User: The target is Twin-arginine translocation signal domain-containing protein.

Target sequence: MKRREFLKKASTVATIGGVVATAGCIGGGGGLEIQSHRASSGMFGGLEIVGTAKNTSSRTLSYAQVEAVFYDSRGTQLESGFDNINNLGAGRTWEFSIPYLGFDESRVHSYEVFAR

Starting antibody Fv, numbered sequentially along each chain: VH: DVQLQESGPSLVKPSQTLSLTCSVTGDSITSGYWSWIRKFPGNRLEYMGYVKDDGSTNYNPSLKSRISITRDTSKNQYYLDLNSVTTEDTATYYCANLKDGYWGQGTLVTVSA VL: DIVLTQSPATLSVTPGNSVSLSCRASQSVSAYLHWYQQKSHESPRLLIKAASRLQSGIPSRFSGSGSGTDFTLSINSVETEDFGMYFCQQDKLKKATFGGGTKLEIK

In silico complex, binder last:
Amino acid sequence: MKRREFLKKASTVATIGGVVATAGCIGGGGGLEIQSHRASSGMFGGLEIVGTAKNTSSRTLSYAQVEAVFYDSRGTQLESGFDNINNLGAGRTWEFSIPYLGFDESRVHSYEVFAR
Amino acid sequence: DVQLQESGPSLVKPSQTLSLTCSVTGDSITSGYWSWIRKFPGNRLEYMGYVKDDGSTNYNPSLKSRISITRDTSKNQYYLDLNSVTTEDTATYYCANLKDGYWGQGTLVTVSA
Amino acid sequence: DIVLTQSPATLSVTPGNSVSLSCRASQSVSAYLHWYQQKSHESPRLLIKAASRLQSGIPSRFSGSGSGTDFTLSINSVETEDFGMYFCQQDKLKKATFGGGTKLEIK
């Protein structure tokens, strides 16, 4: 149940192909704030989510993570992915990149990002 | 059946510019990332940079003052220029689209007085 | 810059035996880690992309695992055509680098 409540509070849905959403800046992950995110194509042709996250706390985060959850056009949840970093210093910004690892990339319609 | 083929001189003198052409068939260079990679004697690979679909480039910082990657979309070709070469630039040069693992055959360029 | 360290530098194996090749990144590359084979006088051939995704046409005896900083290429029951150089490569944030390679040779 806690995951559903976390998803509701941190829910930022963006369509693939052009949505830059700042609503993801309100992450629930212990002082980690997602400041930007967008869909992009990697050098190997795959879908990825790239963005920035900031440690807004006064302490080093020993572990920080951003998760992306992907959906098809009917809202069916597809594969998820994440990126992480160790020892993110107070006030520091981290550039993240999350690859979509599912074999069904053509089904992806939208995504949500979550700080952990 | 995407094919990439490098062409250009096999011998370049120090201080000159090394210029290579990659000819691409089976795909348009207006889509994706089009890269140059080189292999030194001793089997070390170095990523040099790319030109991508919107014409923008990204270069290995170790080369950024000497490298230029350009393209001609009407010929479906892209190019490498490496200025002020030294003998340390002797390598086999590859053009590549990494998405599906397409590489040219490679061309050995020797930099020698 | 993300440095990729491959070990061992040389691996001698008798055909039929299995091997594992290591690639370690100096910082997390997430799943942006790819494996290539290069035989003498040939271009590199992509084996595995995104840490574990086997490329079409590559034999199933090849597999990849790992995420973040520690990655492994495994070859189950090495065949004579498998001898050659193996490279890892990362492209996180489009900042590609290669490992130094592992030479797989006949024992």

Advisor: All structures and binding effects here come from computation, not measurement.

User: The first step changes heavy-chain S to F at position 35 and light-chain Y to K at position 32. S35 grazes target M43; Y32, in CDR-L1, hydrogen-bonds to target E48 and S97 and lies against both and P99. Is the variant a stronger or weaker binder than the incumbent, our starting design?

Advisor: Weaker, by prediction. F35 meets M43, and K32 salt-bridges E48 while still contacting S97 and P99. However, heavy-chain Y47 loses M43 and light-chain K94 loses its E48 bridge, so the new contacts may merely displace old ones.

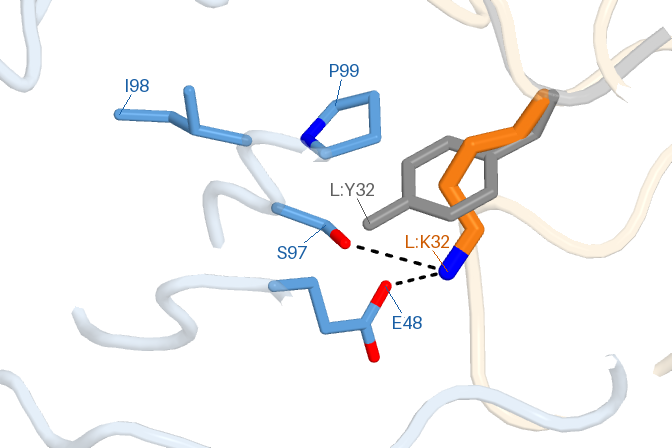
Light-chain Y to K at position 32 near target E48, S97 and P99, with the old side chain gray, the new orange and the target blue. Throughout, dashed lines are the polar contacts of just the one model drawn; the description keeps to bonds found in a majority of the models.

User: Next come heavy-chain Y to F at position 50 and light-chain L to I at position 93. Y50, in CDR-H2, rests on target M43; L93, in CDR-L3, on target E95 and S97. Improvement or regression?

Advisor: A large predicted regression, with no reliable pose. Losing a hydroxyl or moving a branch might upset the fit, but the two effects cannot be separated.

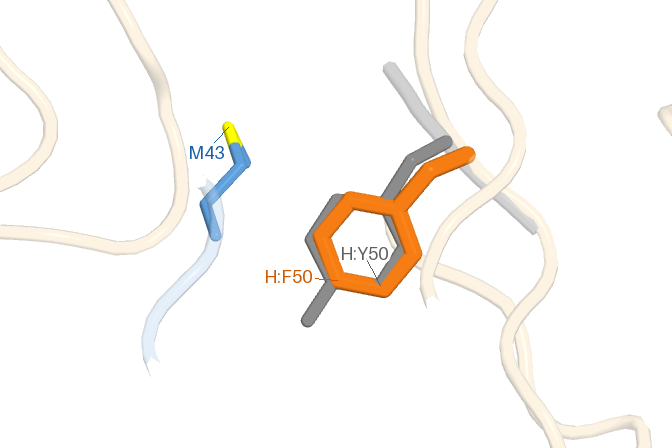
Heavy-chain Y to F at position 50, beside target M43.

User: Report the expected outcome of heavy-chain Y to P at position 33. This CDR-H1 tyrosine hydrogen-bonds to the target's S41 backbone and covers G42 and M43.

Advisor: Binding is likely much impaired, and no trustworthy complex emerges. Proline probably cannot replace the broad aromatic surface, and may distort the loop.

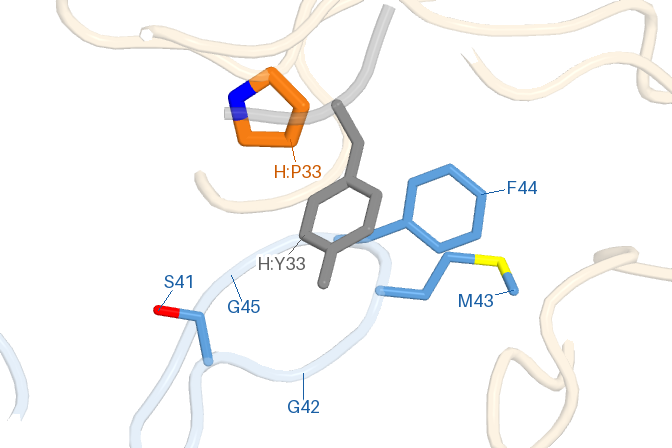
Heavy-chain Y to P at position 33, near target S41, G42 and M43.

User: What happens with light-chain L to F at position 93 and A to L at position 96? L93 touches target E95 and S97, while A96 only brushes target M43.

Advisor: Predicted binding is roughly unchanged, so the incumbent stays. L96 presses against M43, but F93 finds no lasting partner. Heavy-chain Y47 loses M43, and light-chain S28 and S30 lose hydrogen bonds to target N84 and F82. Gains and losses may cancel.

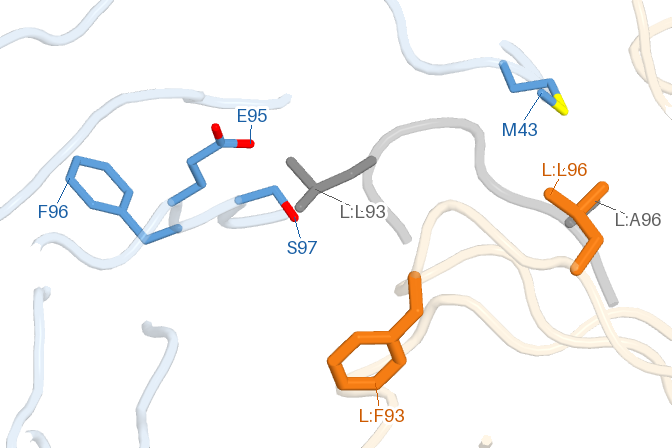
Light-chain A to L at position 96 and L to F at position 93, with target M43, E95 and S97.

User: Light-chain S30 hydrogen-bonds to the target's F82 backbone, and light-chain D91 sits against target M43 and F44. Do S to D at position 30 and D to N at position 91 disrupt association?

Advisor: Yes, severely, in the prediction; the pose becomes uncertain. D30 might repel nearby target D83, or N91 might alter the hydrogen bonding that shapes CDR-L3.

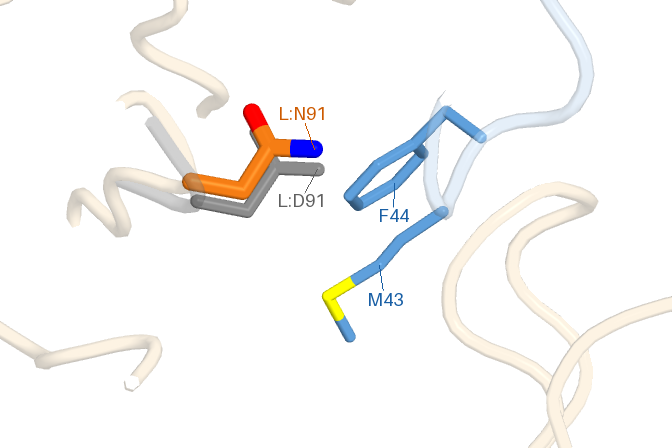
Light-chain D to N at position 91, overlaid on the incumbent's pose near target M43 and F44.

User: Take heavy-chain Y to F at position 33 and Y to Q at position 50. Both tyrosines touch target M43, and Y33 also contacts S41 and G42. How is the thermodynamic favourability of binding affected?

Advisor: It is computed to be about the same, and neither edit is kept. F33 lies along target M43, F44 and G45; Q50 hydrogen-bonds to the M43 backbone and touches F44. Heavy-chain K99 gains a salt bridge to target E105, while light-chain S28 loses N84 and S30 switches from F82 to D83. The rearranged contacts seem to compensate for the missing ones.

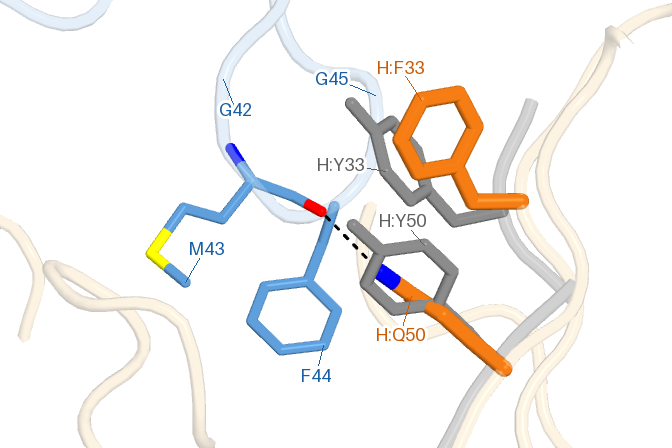
Heavy-chain Y to F at position 33 and Y to Q at position 50 near target M43 and F44, with the old binder overlaid on the new pose.

User: Now light-chain H to Y at position 34 and D to E at position 91. Both old residues touch target F44, and D91 also meets M43. Stronger or weaker?

Advisor: Far weaker, as modelled, with no dependable pose. Both replacements are larger, so either could crowd the pocket holding F44.

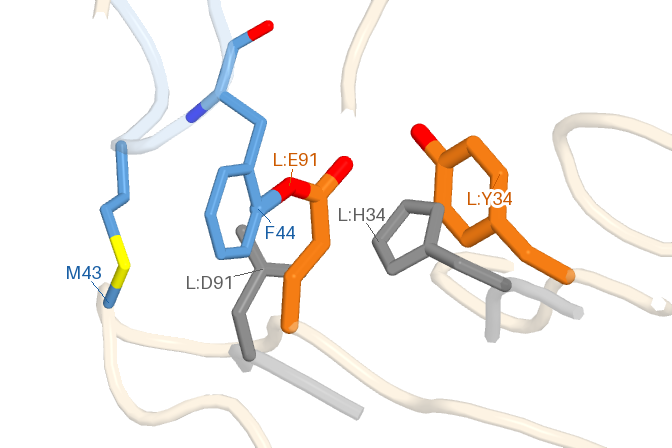
Light-chain D to E at position 91 and H to Y at position 34, around target M43 and F44.

User: Is light-chain S to R at position 30, replacing the serine bonded to the target's F82 backbone, an improvement or a regression?

Advisor: A large predicted regression, leaving the binding mode unresolved. That bond disappears without overall cost in the fourth step, so arginine's bulk or charge is the likelier problem.

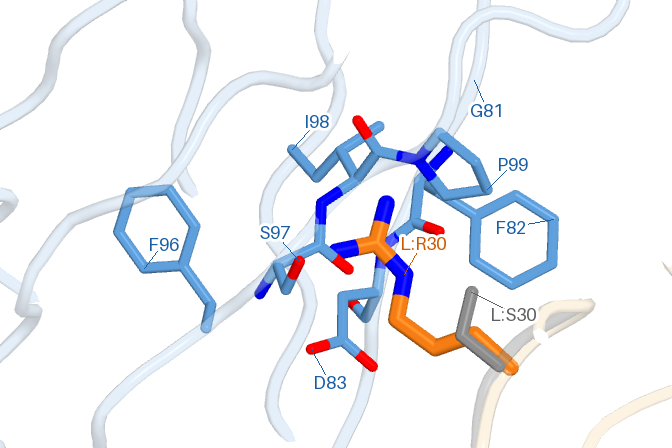
Light-chain S to R at position 30, overlaid on the incumbent's pose near target F82 and D83.

User: Report the expected outcome of heavy-chain L to N at position 98, a CDR-H3 residue resting on target F44.

Advisor: Binding is likely improved, and this variant becomes the incumbent. N98 contacts target M43, and light-chain framework Y36 now reaches F44, although heavy-chain K99 slips off target G45. The slightly smaller, polar side chain may let F44 settle deeper between the chains.

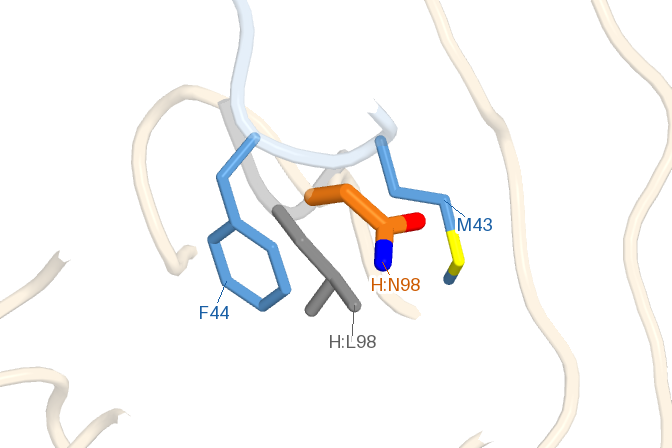
Heavy-chain L to N at position 98, beside target M43 and F44.

User: What happens with heavy-chain Y to R at position 33, where the tyrosine contacts target S41, G42 and M43?

Advisor: Predicted binding gets much weaker, without a credible pose. With proline also unfavourable and phenylalanine tolerated in a pair, this uncharged patch appears to prefer an aromatic ring.

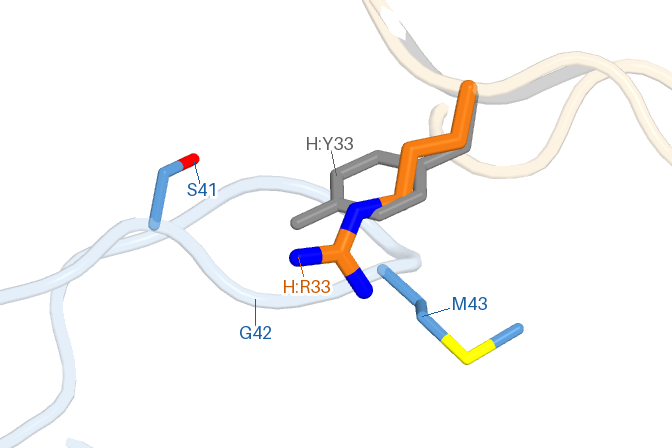
Heavy-chain Y to R at position 33, overlaid on the incumbent's pose near target S41, G42 and M43.

User: Light-chain Y32 hydrogen-bonds to target E48 and S97 and lies against S97 and P99. Does Y to R at position 32 disrupt association?

Advisor: Yes, heavily, according to the prediction, and no clear arrangement forms. Arginine could in principle pair with E48, but like lysine it probably cannot reproduce the ring's fit.

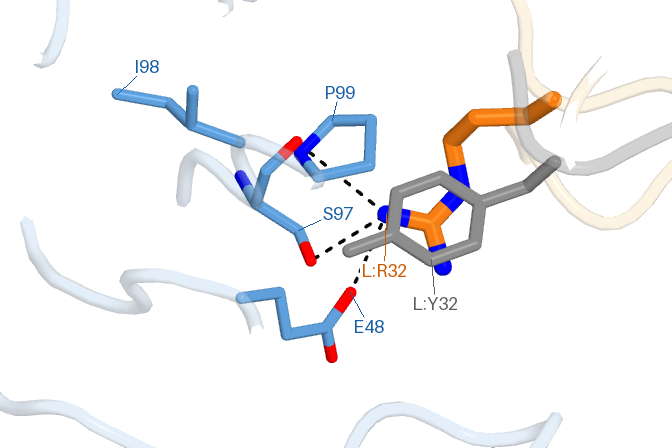
Light-chain Y to R at position 32, near target E48, S97 and P99.

User: How does light-chain S to K at position 30, the serine bonded to target F82, affect the favourability of binding?

Advisor: Its computed favourability drops sharply, and the pose is undetermined. All the charged replacements tried here accompany large losses, suggesting a preference for something small and neutral.

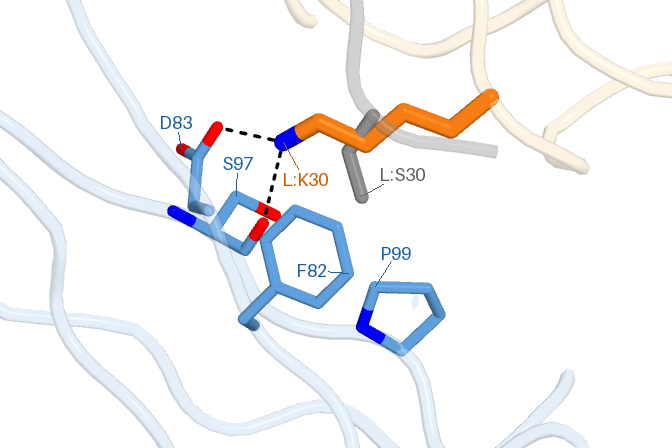
Light-chain S to K at position 30, near target F82 and D83.

User: Try heavy-chain Y to V at position 50, where the ring rests on target M43. Stronger or weaker?

Advisor: It is predicted to be much weaker. V50 hardly reaches M43, light-chain Y36 and L46 lose target F44, and light-chain R53 loses its bond to the target's G102 backbone. Shortening this side chain seems to loosen the wider interface.

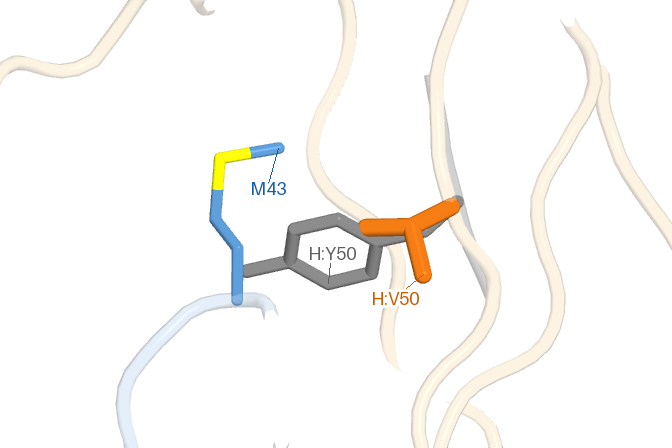
Heavy-chain Y to V at position 50 near target M43, with the old binder overlaid on the new pose.

User: And heavy-chain Y to R at position 50, replacing that same contact with target M43: improvement or regression?

Advisor: A large modelled regression, with no convincing pose. Arginine has the reach, but its charge may be unwelcome beside methionine. Only neutral glutamine, paired with heavy-chain F33, has matched tyrosine here.

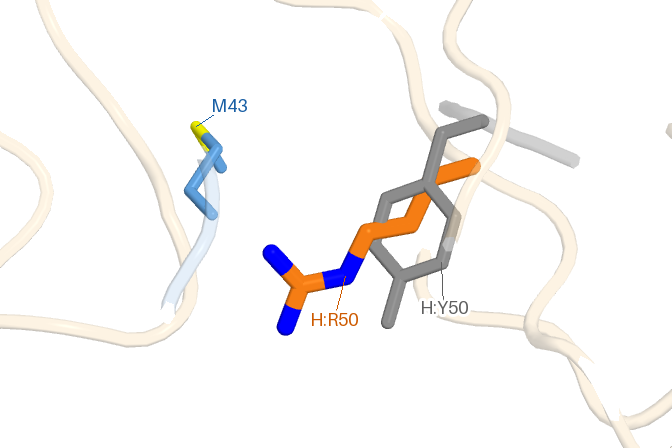
Heavy-chain Y to R at position 50, beside target M43.

User: Report the expected outcome of heavy-chain K to Q at position 99 with light-chain K to Y at position 92. K99 only skims target M43, F44 and G45; K92 salt-bridges target D83.

Advisor: Binding is likely improved, and both edits join N98 in the incumbent. Q99 settles against F44, while Y92 hydrogen-bonds to D83 and lies against it and target S97. Light-chain S30 loses its F82 bond and L93 loses S97. Closer packing may outweigh the lost salt bridge, though neither edit can be credited alone.

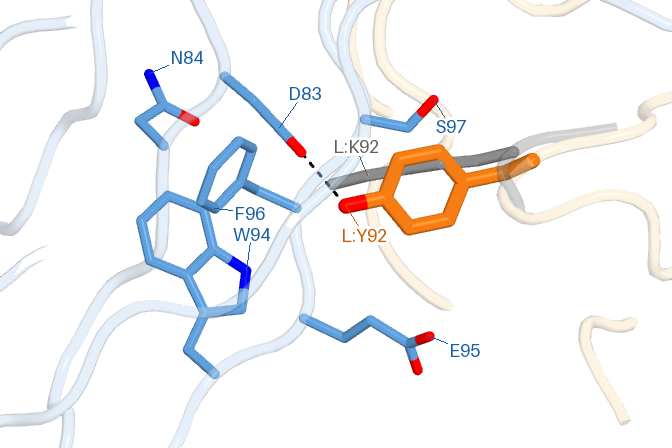
Light-chain K to Y at position 92, near target D83 and S97.

User: What happens with light-chain A to I at position 31 and K to I at position 49? A31 touches target L101; framework K49 is just within reach of target F44.

Advisor: Nothing really; predicted binding is comparable, and the incumbent stands. I31 contacts target P99 instead, and I49 meets target R3 and F44. The added hydrophobic contact brings no evident benefit, and the contacts do not show why.

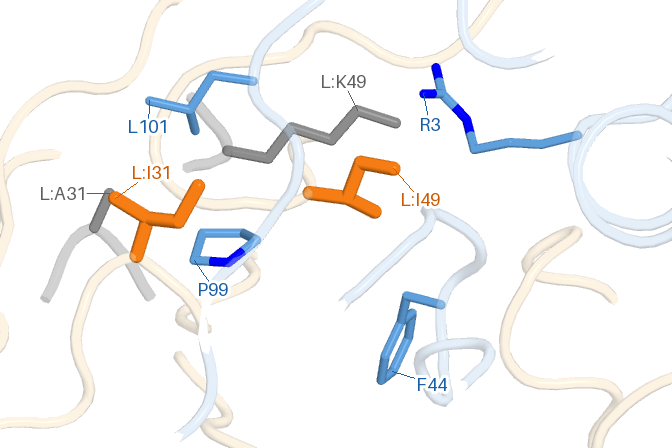
Light-chain A to I at position 31 and K to I at position 49, with target R3, F44, P99 and L101.

User: Light-chain Y32 contacts target E48, S97 and P99; light-chain K94 salt-bridges E48 and touches target M43. Do Y to I at position 32 and K to N at position 94 disrupt association?

Advisor: Yes, the predicted disruption is large, and the pose shifts. I32 keeps only P99, and N94 scarcely meets M43. Heavy-chain Q99 and light-chain Y36 lose target F44, and light-chain A31 loses L101. Removing both partners of E48 plausibly unseats the binder.

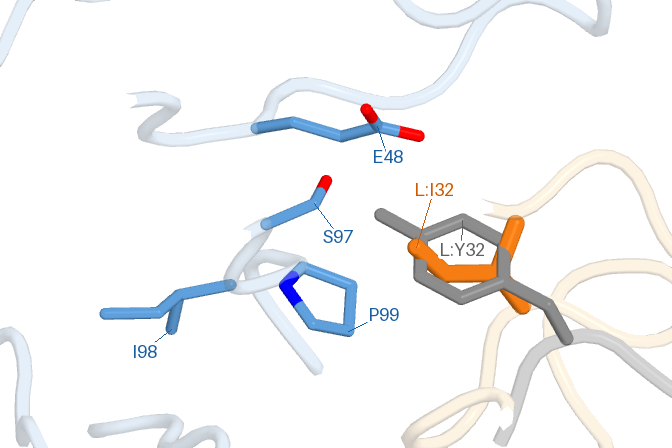
Light-chain Y to I at position 32, near target E48, S97 and P99.

User: Which design is best overall?

Advisor: The one carrying heavy-chain N98 and Q99 and light-chain Y92. It is predicted to bind far better than the start, with a confidently modelled interface.

Its sequence is: VH: DVQLQESGPSLVKPSQTLSLTCSVTGDSITSGYWSWIRKFPGNRLEYMGYVKDDGSTNYNPSLKSRISITRDTSKNQYYLDLNSVTTEDTATYYCANNQDGYWGQGTLVTVSA VL: DIVLTQSPATLSVTPGNSVSLSCRASQSVSAYLHWYQQKSHESPRLLIKAASRLQSGIPSRFSGSGSGTDFTLSINSVETEDFGMYFCQQDYLKKATFGGGTKLEIK

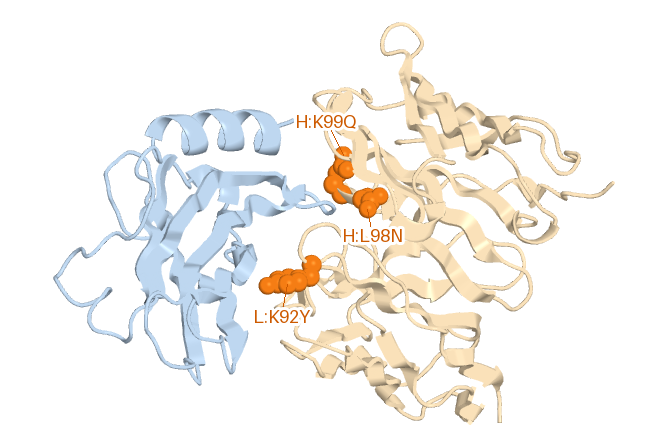
The final complex, with the target pale blue, the binder pale orange and side chains differing from the start as orange spheres.

User: What does this target want from a binder?

Advisor: The predictions favour enclosing target M43 and F44 between the two chains. Heavy-chain Y33, Y47 and Y50 supply aromatic surfaces for M43, while light-chain H34, Y36, L46, Q89 and D91 surround F44. Neutral, polar side chains at heavy-chain 98 and 99 complete the site.

Around it, they favour light-chain Y32 against target E48, S97 and P99, a positive light-chain K94 for E48, and light-chain Y92 over D83 and S97. Light-chain R53 retains hydrogen bonds to the target's L101 and G102 backbone, though its importance is untested.

They disfavour charge at light-chain 30, replacing light-chain Y32, proline or arginine at heavy-chain 33, and valine or arginine at heavy-chain 50. Enlarging light-chain 34 and 91 together also fares poorly. Throughout, a close fit appears to count for more than added charge or hydrophobic bulk.